# A nanobody against a LEA-2 domain protein

The target is a late embryogenesis abundant protein of the LEA-2 subgroup from Wenzhouxiangellaceae, possibly a single domain of it: MCAGLVACGGGPRQVRGELPLVMLETLSLDGEGVVLQLAVRNINDTRLQINRVNVELRLDSAAAASLNSVPVDVQIPPRGRDMLHFEAMLEPRAVELLAALENNDRNSVGWQIEITFDPDRGRQRSEGSGFLHPVPGQPGRFR

The starting binder is a 113-residue nanobody (VHH): DVQLQASGGGSVQAGGSLRLSCVASQNVSSFVLVGWYRQVPGSQRERVALILGTVPIYAGSVEGRFTISRDNAKNSIYLQMNNLKPEDSAVYYCRALDGGFYWGQGTQVTVSS

Modelled complex:
């Protein structure tokens, strides 16, 4: 039984109803790195303005890519969603994991993402996780 | 510590062919990623073709015309370029991943009308 007369939680306190939900929709090898498509869902009844973000991607808990204070400049309507696109450089270990997926040495690779919205003005951070699989017939694409 | 040495560039008329070669200082069979990139002055390097593990991946602009391959016996990575167009003119660079990313020196390809 929790003592102390405050709300008892098992993990970090998540008190803001404005925190959007995030999902990695696709990961594609392109250029000198990767293109990430992130779905961001505004779960509030007010418009969400996002100007800049930090993005950290992990694959199988290993650091895979990071972006620091990149511009996005998007408004998401109340209860709406939008797709954000990012180009990033992959760490060598991430490329090894994606190669293992493409070669059918593995069936899936876990992904974890943290996105910090407008890092200059406080720390609104969302987290998401899931699993990547190769897209049949589309080499270098994963969802 | 991987050293990559690209060669095989040159001048050719549109519709012609060239084969680029990249010889590695280490066994190419261990490379998780090998590839070819190209750069025109004033632009960023762009991906032309990669082998990720064993799977080739091509830029749309070259698919069907270019073929990337790996020859472990010759410790080499190749780019066969057919039906060349003036817009294929660029400096071509090979790349490899073996614990870290490595670049070769460039080789110039010039395609005239």
């Amino acid at each position: 039984m929790c003592a102390g007369l405050v709300a008892c939680g098992g993990g970090p306190r998540q008190v803001r109803g404005e925190l959007p939900l995030v999902m990695l929709e696709t990961l594609s090898l392109d250029g000198e790195g990767v293109v990430l498509q992130l779905a961001v869902r505004n779960i509030n009844d007010t418009r969400l303005q996002i100007n800049r973000v930090n993005v950290e991607l992990r694959l199988d808990s290993a650091a895979a890519a990071s972006l620091n204070s990149v511009p996005v400049d998007v408004q998401i309507p109340p209860r709406g969603r939008d797709m954000l696109h990012f180009e990033a450089m992959l760490e060598p270990r991430a490329v090894e994991l994606l190669a293992a997926l493409e070669n059918n040495d593995r069936n899936s690779v876990g992904w974890q993402i943290e996105i910090t919205f407008d890092p200059d003005r406080g720390r609104q951070r969302s987290e998401g996780s899931g699993f990547l699989h190769p897209v049949p017939g589309q080499p270098g694409r994963f969802r | 510590d991987v050293q990559l040495q690209a060669s095989g560039g040159g001048s050719v008329q549109a519709g012609g062919s060239l084969r680029l070669s990249c010889v590695a200082s280490q066994n190419v069979s261990s490379f998780v990623l090998v590839g070819w990139y190209r750069q025109v002055p004033g632009s960023q390097r762009e991906r032309v073709a990669l082998i990720l593990g064993t799977v080739p991946i091509y830029a749309g602009s070259v698919e069907g015309r270019f073929t990337i391959s790996r020859d472990n016996a010759k410790n080499s990575i190749y780019l066969q370029m057919n039906n060349l167009k003036p817009e294929d003119s660029a400096v071509y660079y090979c790349r490899a991943l073996d614990g870290g990313f490595y670049w070769g020196q460039g080789t110039q390809v010039t395609v005239s009308s």

Numbering is sequential along each chain and follows no antibody scheme. All structures and effects described here come from computation, not experiment.

The site centres on the target's helical residues from P92 to N103, flanked by loops and strands. The binder's CDR1 and CDR3 meet P92, V95 and E96, while CDR2 reaches L29, L98, A99, E102, N103, P139 and G140. Its framework faces the target's D30 and E32. Each round mutates the best design so far, called the reference.

## 1. Positions 32 and 54

With V to E at position 32 and T to N at position 54, the binder's predicted affinity falls sharply. In the reference, V32 of CDR1 rests against the target's E96, and T54 of CDR2 hydrogen-bonds to the target's N103. The variant cannot be placed reliably. A carboxylate beside E96 may be repelled, but either mutation could be responsible.

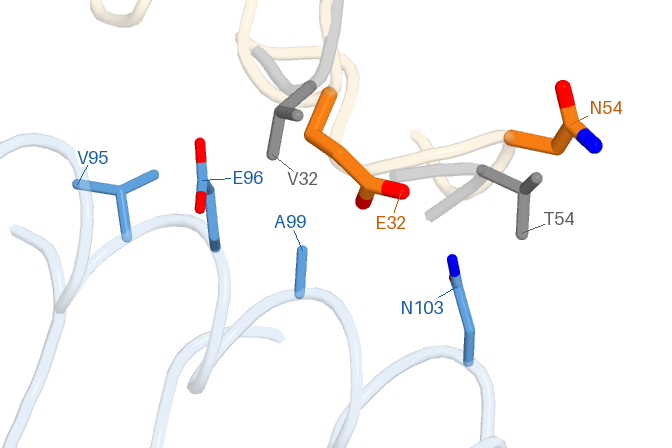
V to E at 32 and T to N at 54, laid onto the reference pose near V95, E96, A99 and N103, with old side chains gray, new ones orange and target residues blue. In every panel, a dashed line is a polar contact in that particular model; the discussion ignores those that don't recur across predictions.

## 2. Positions 53 and 101

The variant with G to F at position 53 and F to L at position 101 shows a large predicted loss in affinity. The binder's G53 grazes the target's A99 and N103, and its F101 lies against P92. No dependable pose emerges. A ring at 53 may crowd the helix, while leucine offers proline a smaller surface.

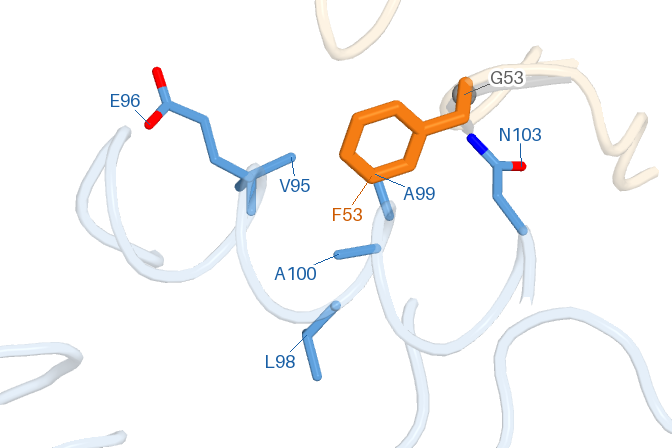
G to F at 53, laid onto the reference pose near the target's L98, A99 and N103.

## 3. Positions 53 and 57

Judged against the reference, G to D at position 53 with I to F at position 57 confers greatly diminished predicted binding. The binder's I57 ordinarily sits on the target's P139 and G140, but the variant's placement is uncertain. Aspartate brings charge and bulk close to the helix, and phenylalanine may fit the loop poorly; their effects cannot be separated.

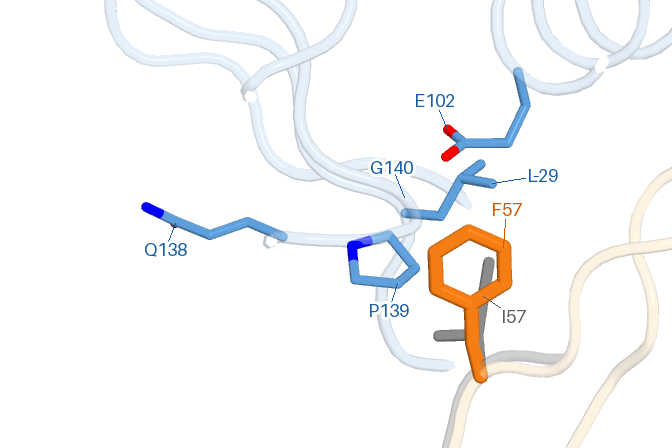
I to F at 57, laid onto the reference pose near the target's E102, P139 and G140.

## 4. Positions 100 and 101

With G to S at position 100 and F to I at position 101, modelled binding comes out far weaker than for the reference. In CDR3, S100 only brushes the target's P92, as glycine did, while I101 loses the steady contact that F101 made there. Aromatic rings stack well on proline, so that loss is a plausible cause, although serine may also alter the loop.

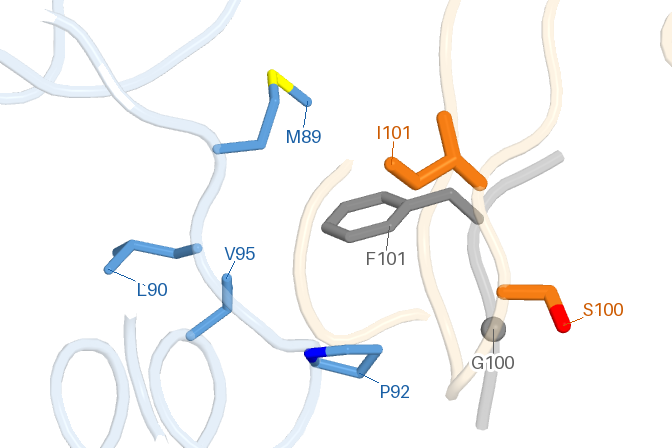
F to I at 101 and G to S at 100, beside the target's M89, P92 and V95.

## 5. Positions 52 and 56

The binder with L to Y at position 52 and P to Y at position 56 is expected to bind much less avidly than the reference. Its L52 nestles among the target's L29, L98, A99 and E102, whereas P56 only skims P139. The variant has no trustworthy pose. Tyrosine may overfill this largely nonpolar hollow, and removing proline may loosen CDR2.

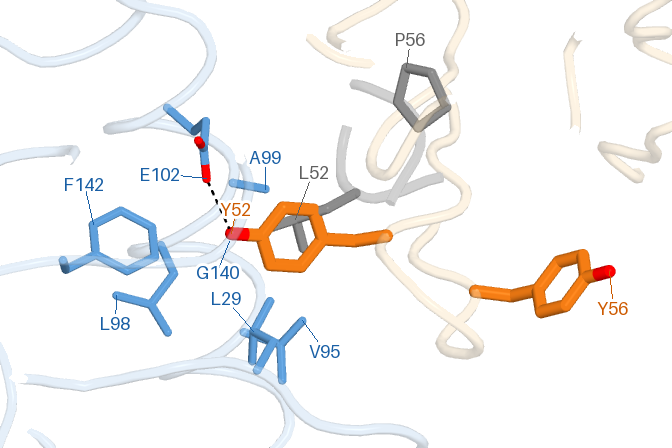
L to Y at 52 and P to Y at 56, with the target's L29, L98, A99 and E102.

## 6. Positions 33 and 97

The computed outcome of L to G at position 33 with L to F at position 97 is a severe loss of engagement. Both binder leucines cover the target's V95, and L97 also reaches P92. The modelling finds no convincing arrangement for the variant. Deleting one side chain while enlarging the other probably disrupts their shared fit.

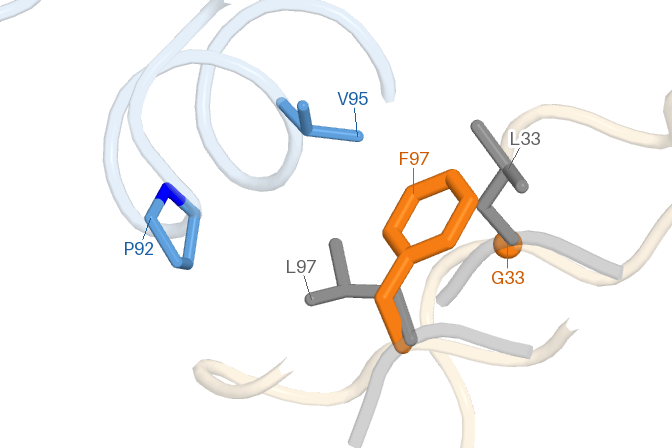
L to F at 97 and L to G at 33, beside the target's P92 and V95.

## 7. Positions 32 and 55

With V to R at position 32 and V to T at position 55, predicted affinity drops steeply. Arginine could in principle pair with the target's E96, yet no reliable complex results. The binder's V55 lies against the target's E102 and P139, where threonine would keep the shape but add a hydroxyl that may lack a partner.

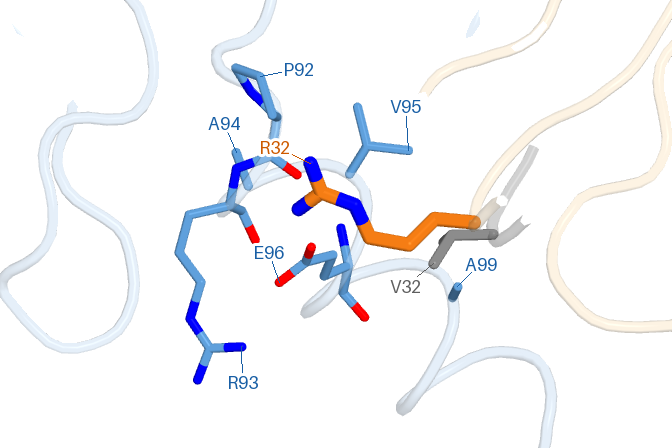
V to R at 32, laid onto the reference pose near the target's V95, E96 and A99.

## 8. Position 97

The variant with L to D at position 97 shows a large loss in computed affinity. This mutation alone leaves the binder without a credible pose. Leucine covers the target's P92 and V95, and neither side chain can compensate a buried carboxylate, which suggests that this spot needs a well-fitted nonpolar partner.

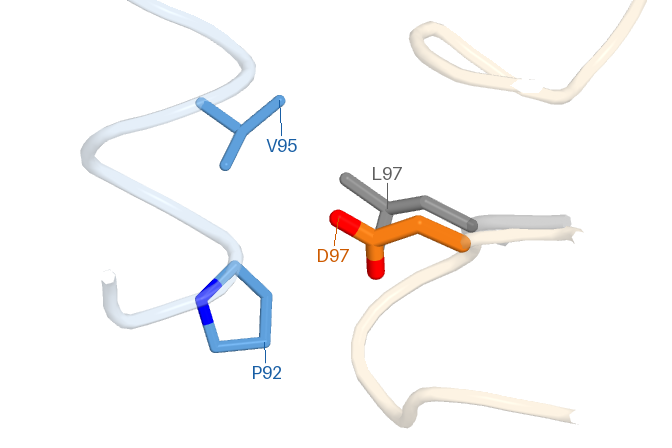
L to D at 97, laid onto the reference pose near the target's P92 and V95.

## 9. Positions 32 and 99

Against the reference, V to D at position 32 with G to P at position 99 confers much poorer predicted binding. The complex is again uncertain. Aspartate would face the target's acidic E96, and proline could constrain CDR3 where G99 lightly touches the target's P92.

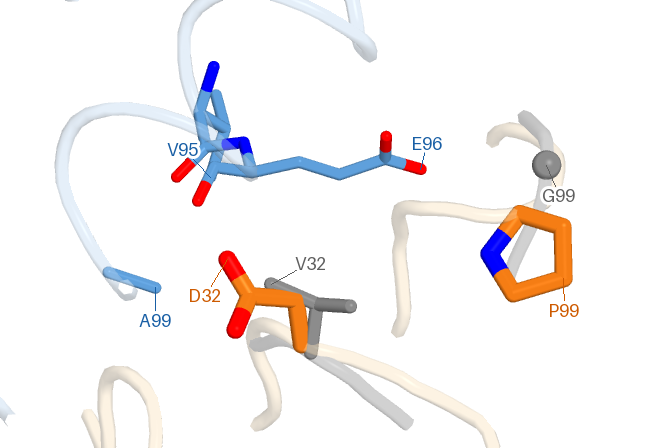
V to D at 32 and G to P at 99, laid onto the reference pose near the target's V95, E96 and A99.

## 10. Positions 33 and 97

With L to W at position 33 and L to I at position 97, predicted binding comes out weaker than for the reference. The binder's W33 meets the target's L29 and G33 instead of V95, and I97 makes no lasting contact. Elsewhere, the binder's R95 gains a hydrogen bond to the backbone of the target's E32, and F101 reaches M89. These additions apparently do not repay the packing lost at P92 and V95.

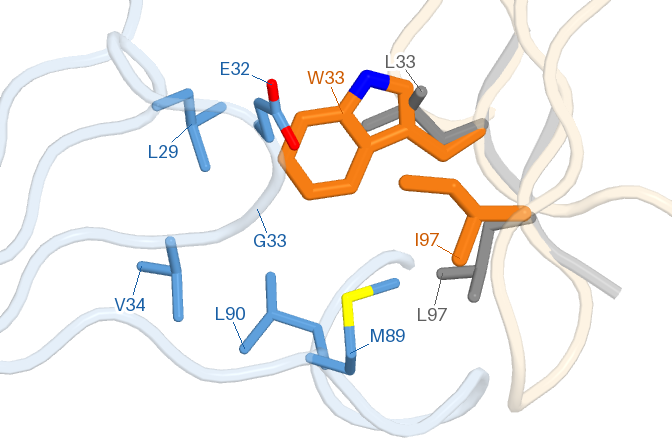
L to W at 33 and L to I at 97, with the old binder laid onto the new pose near the target's L29, E32, G33 and M89.

## 11. Position 53

The binder with G to L at position 53 is predicted to bind far less avidly than the reference. No settled pose is found. Phenylalanine, aspartate and leucine have all accompanied large losses here, and leucine does so alone. Probably there is little room beside the target's A99 and N103, or CDR2 needs glycine's backbone freedom.

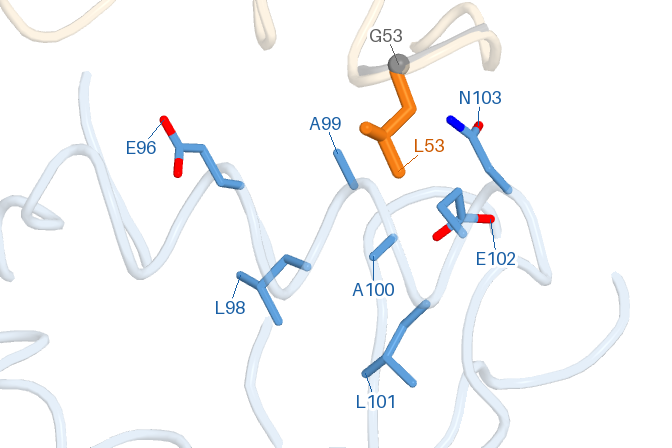
G to L at 53, laid onto the reference pose near the target's A99, E102 and N103.

## 12. Positions 52 and 97

For L to I at position 52 with L to F at position 97, the modelled outcome is a major loss of engagement. The variant cannot be positioned with confidence. Both residues remain hydrophobic, so shape may matter: isoleucine branches closer to the backbone beside the target's L98 and A99, and phenylalanine is bulkier beside V95.

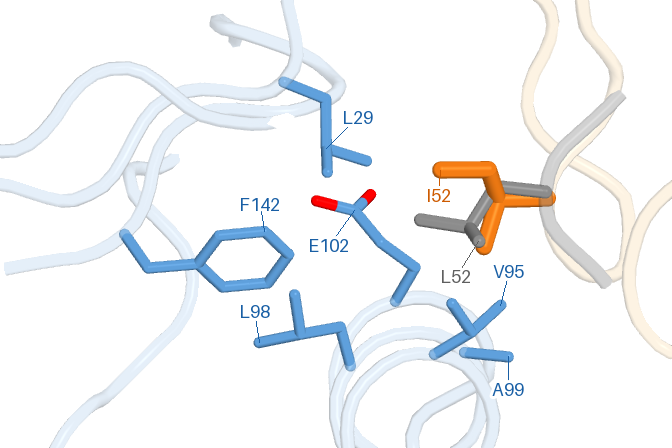
L to I at 52, with the target's L29, L98, A99 and E102.

## 13. Positions 52 and 57

With L to M at position 52 and I to M at position 57, expected affinity falls a long way. The pose is unresolved. Flexible methionines may reproduce poorly the branched surfaces that meet the target's L98, A99 and P139, although neither is tested alone.

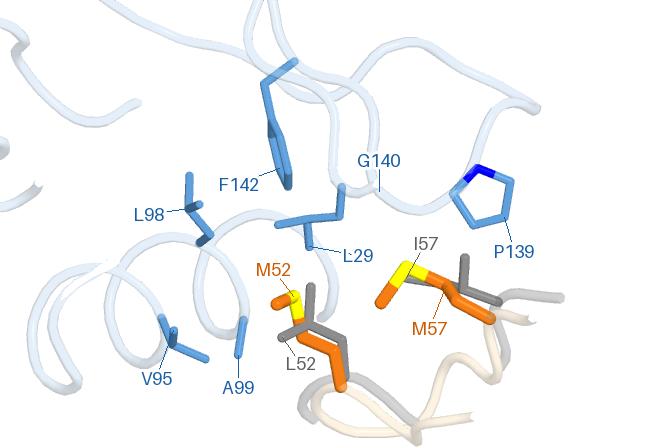
L to M at 52 and I to M at 57, with the target's L98, A99, P139 and G140.

## 14. Positions 32 and 95

The variant with V to R at position 32 and R to V at position 95 shows a heavy predicted loss in affinity and has no reliable pose. The binder's R95 in CDR3 only grazes the target's E32 and M89. Both positive and negative charges at binder position 32 have accompanied losses, so repulsion from E96 cannot explain them all. Compact valine may simply fit better, though each replacement comes with a second mutation.

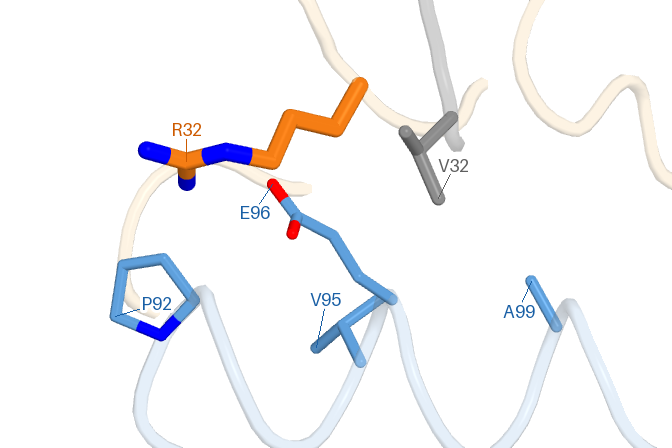
V to R at 32, beside the target's P92, V95, E96 and A99.

## 15. Position 54

Judged against the reference, T to R at position 54 confers improved predicted binding. Like threonine, arginine packs against and hydrogen-bonds to the target's N103, and it adds a salt bridge to D105. Its reach and positive charge, both lacking in threonine and asparagine, probably explain the gain.

Elsewhere, the binder's R95 bonds to the backbone of the target's E32 and F101 contacts V95, while R47 loses its salt bridge to the target's D30. This variant becomes the reference.

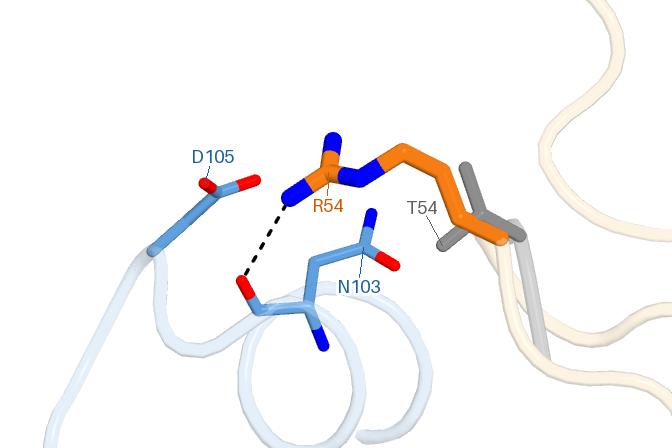
T to R at 54, with the target's N103 and D105.

## 16. Positions 30 and 98

With S to D at position 30 and D to K at position 98, computed binding comes out stronger than for the reference. Neither binder position, in CDR1 and CDR3 respectively, holds a steady target contact before or after, and F101 loses its contact with the target's V95. The contacts do not explain the gain. Both mutations are kept.

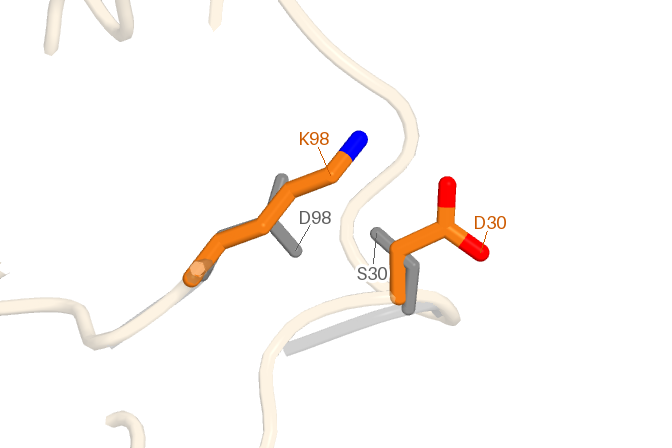
S to D at 30 and D to K at 98, with no target residue close enough to be drawn.

## What the target asks of a binder

The best design carries D30, R54 and K98, and its sequence is: DVQLQASGGGSVQAGGSLRLSCVASQNVSDFVLVGWYRQVPGSQRERVALILGRVPIYAGSVEGRFTISRDNAKNSIYLQMNNLKPEDSAVYYCRALKGGFYWGQGTQVTVSS

Its interface is modelled with confidence, and its predicted binding is far better than that of the starting design.

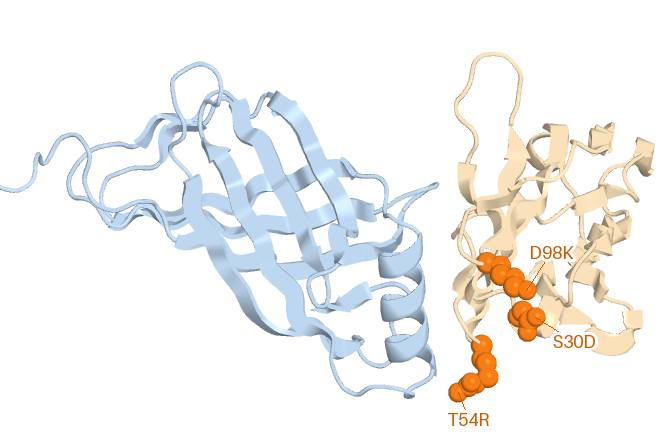
The final complex, with the target pale blue, the binder pale orange and side chains that differ from the start as orange spheres.

The predictions favor a closely fitted nonpolar core on the binder: L33 and L97 over the target's V95, L97 and aromatic F101 on P92, and L52 against L98, A99 and E102. Around it, compact V32 meets E96, while V55 and I57 cover P139. The framework's Y37 and W103 rest on the target's E32, and R47 on G31.

At binder position 54, they favor a long, positive side chain that holds N103 and reaches D105. They also favor D30 and K98 as a pair, for reasons that remain unclear.

The clearest things to avoid are a bulky replacement for G53 and a carboxylate at 97. Charge at 32 and reshaped hydrophobic side chains at 33, 52, 57, 97 and 101 are also disfavored, though that evidence comes only from paired mutations.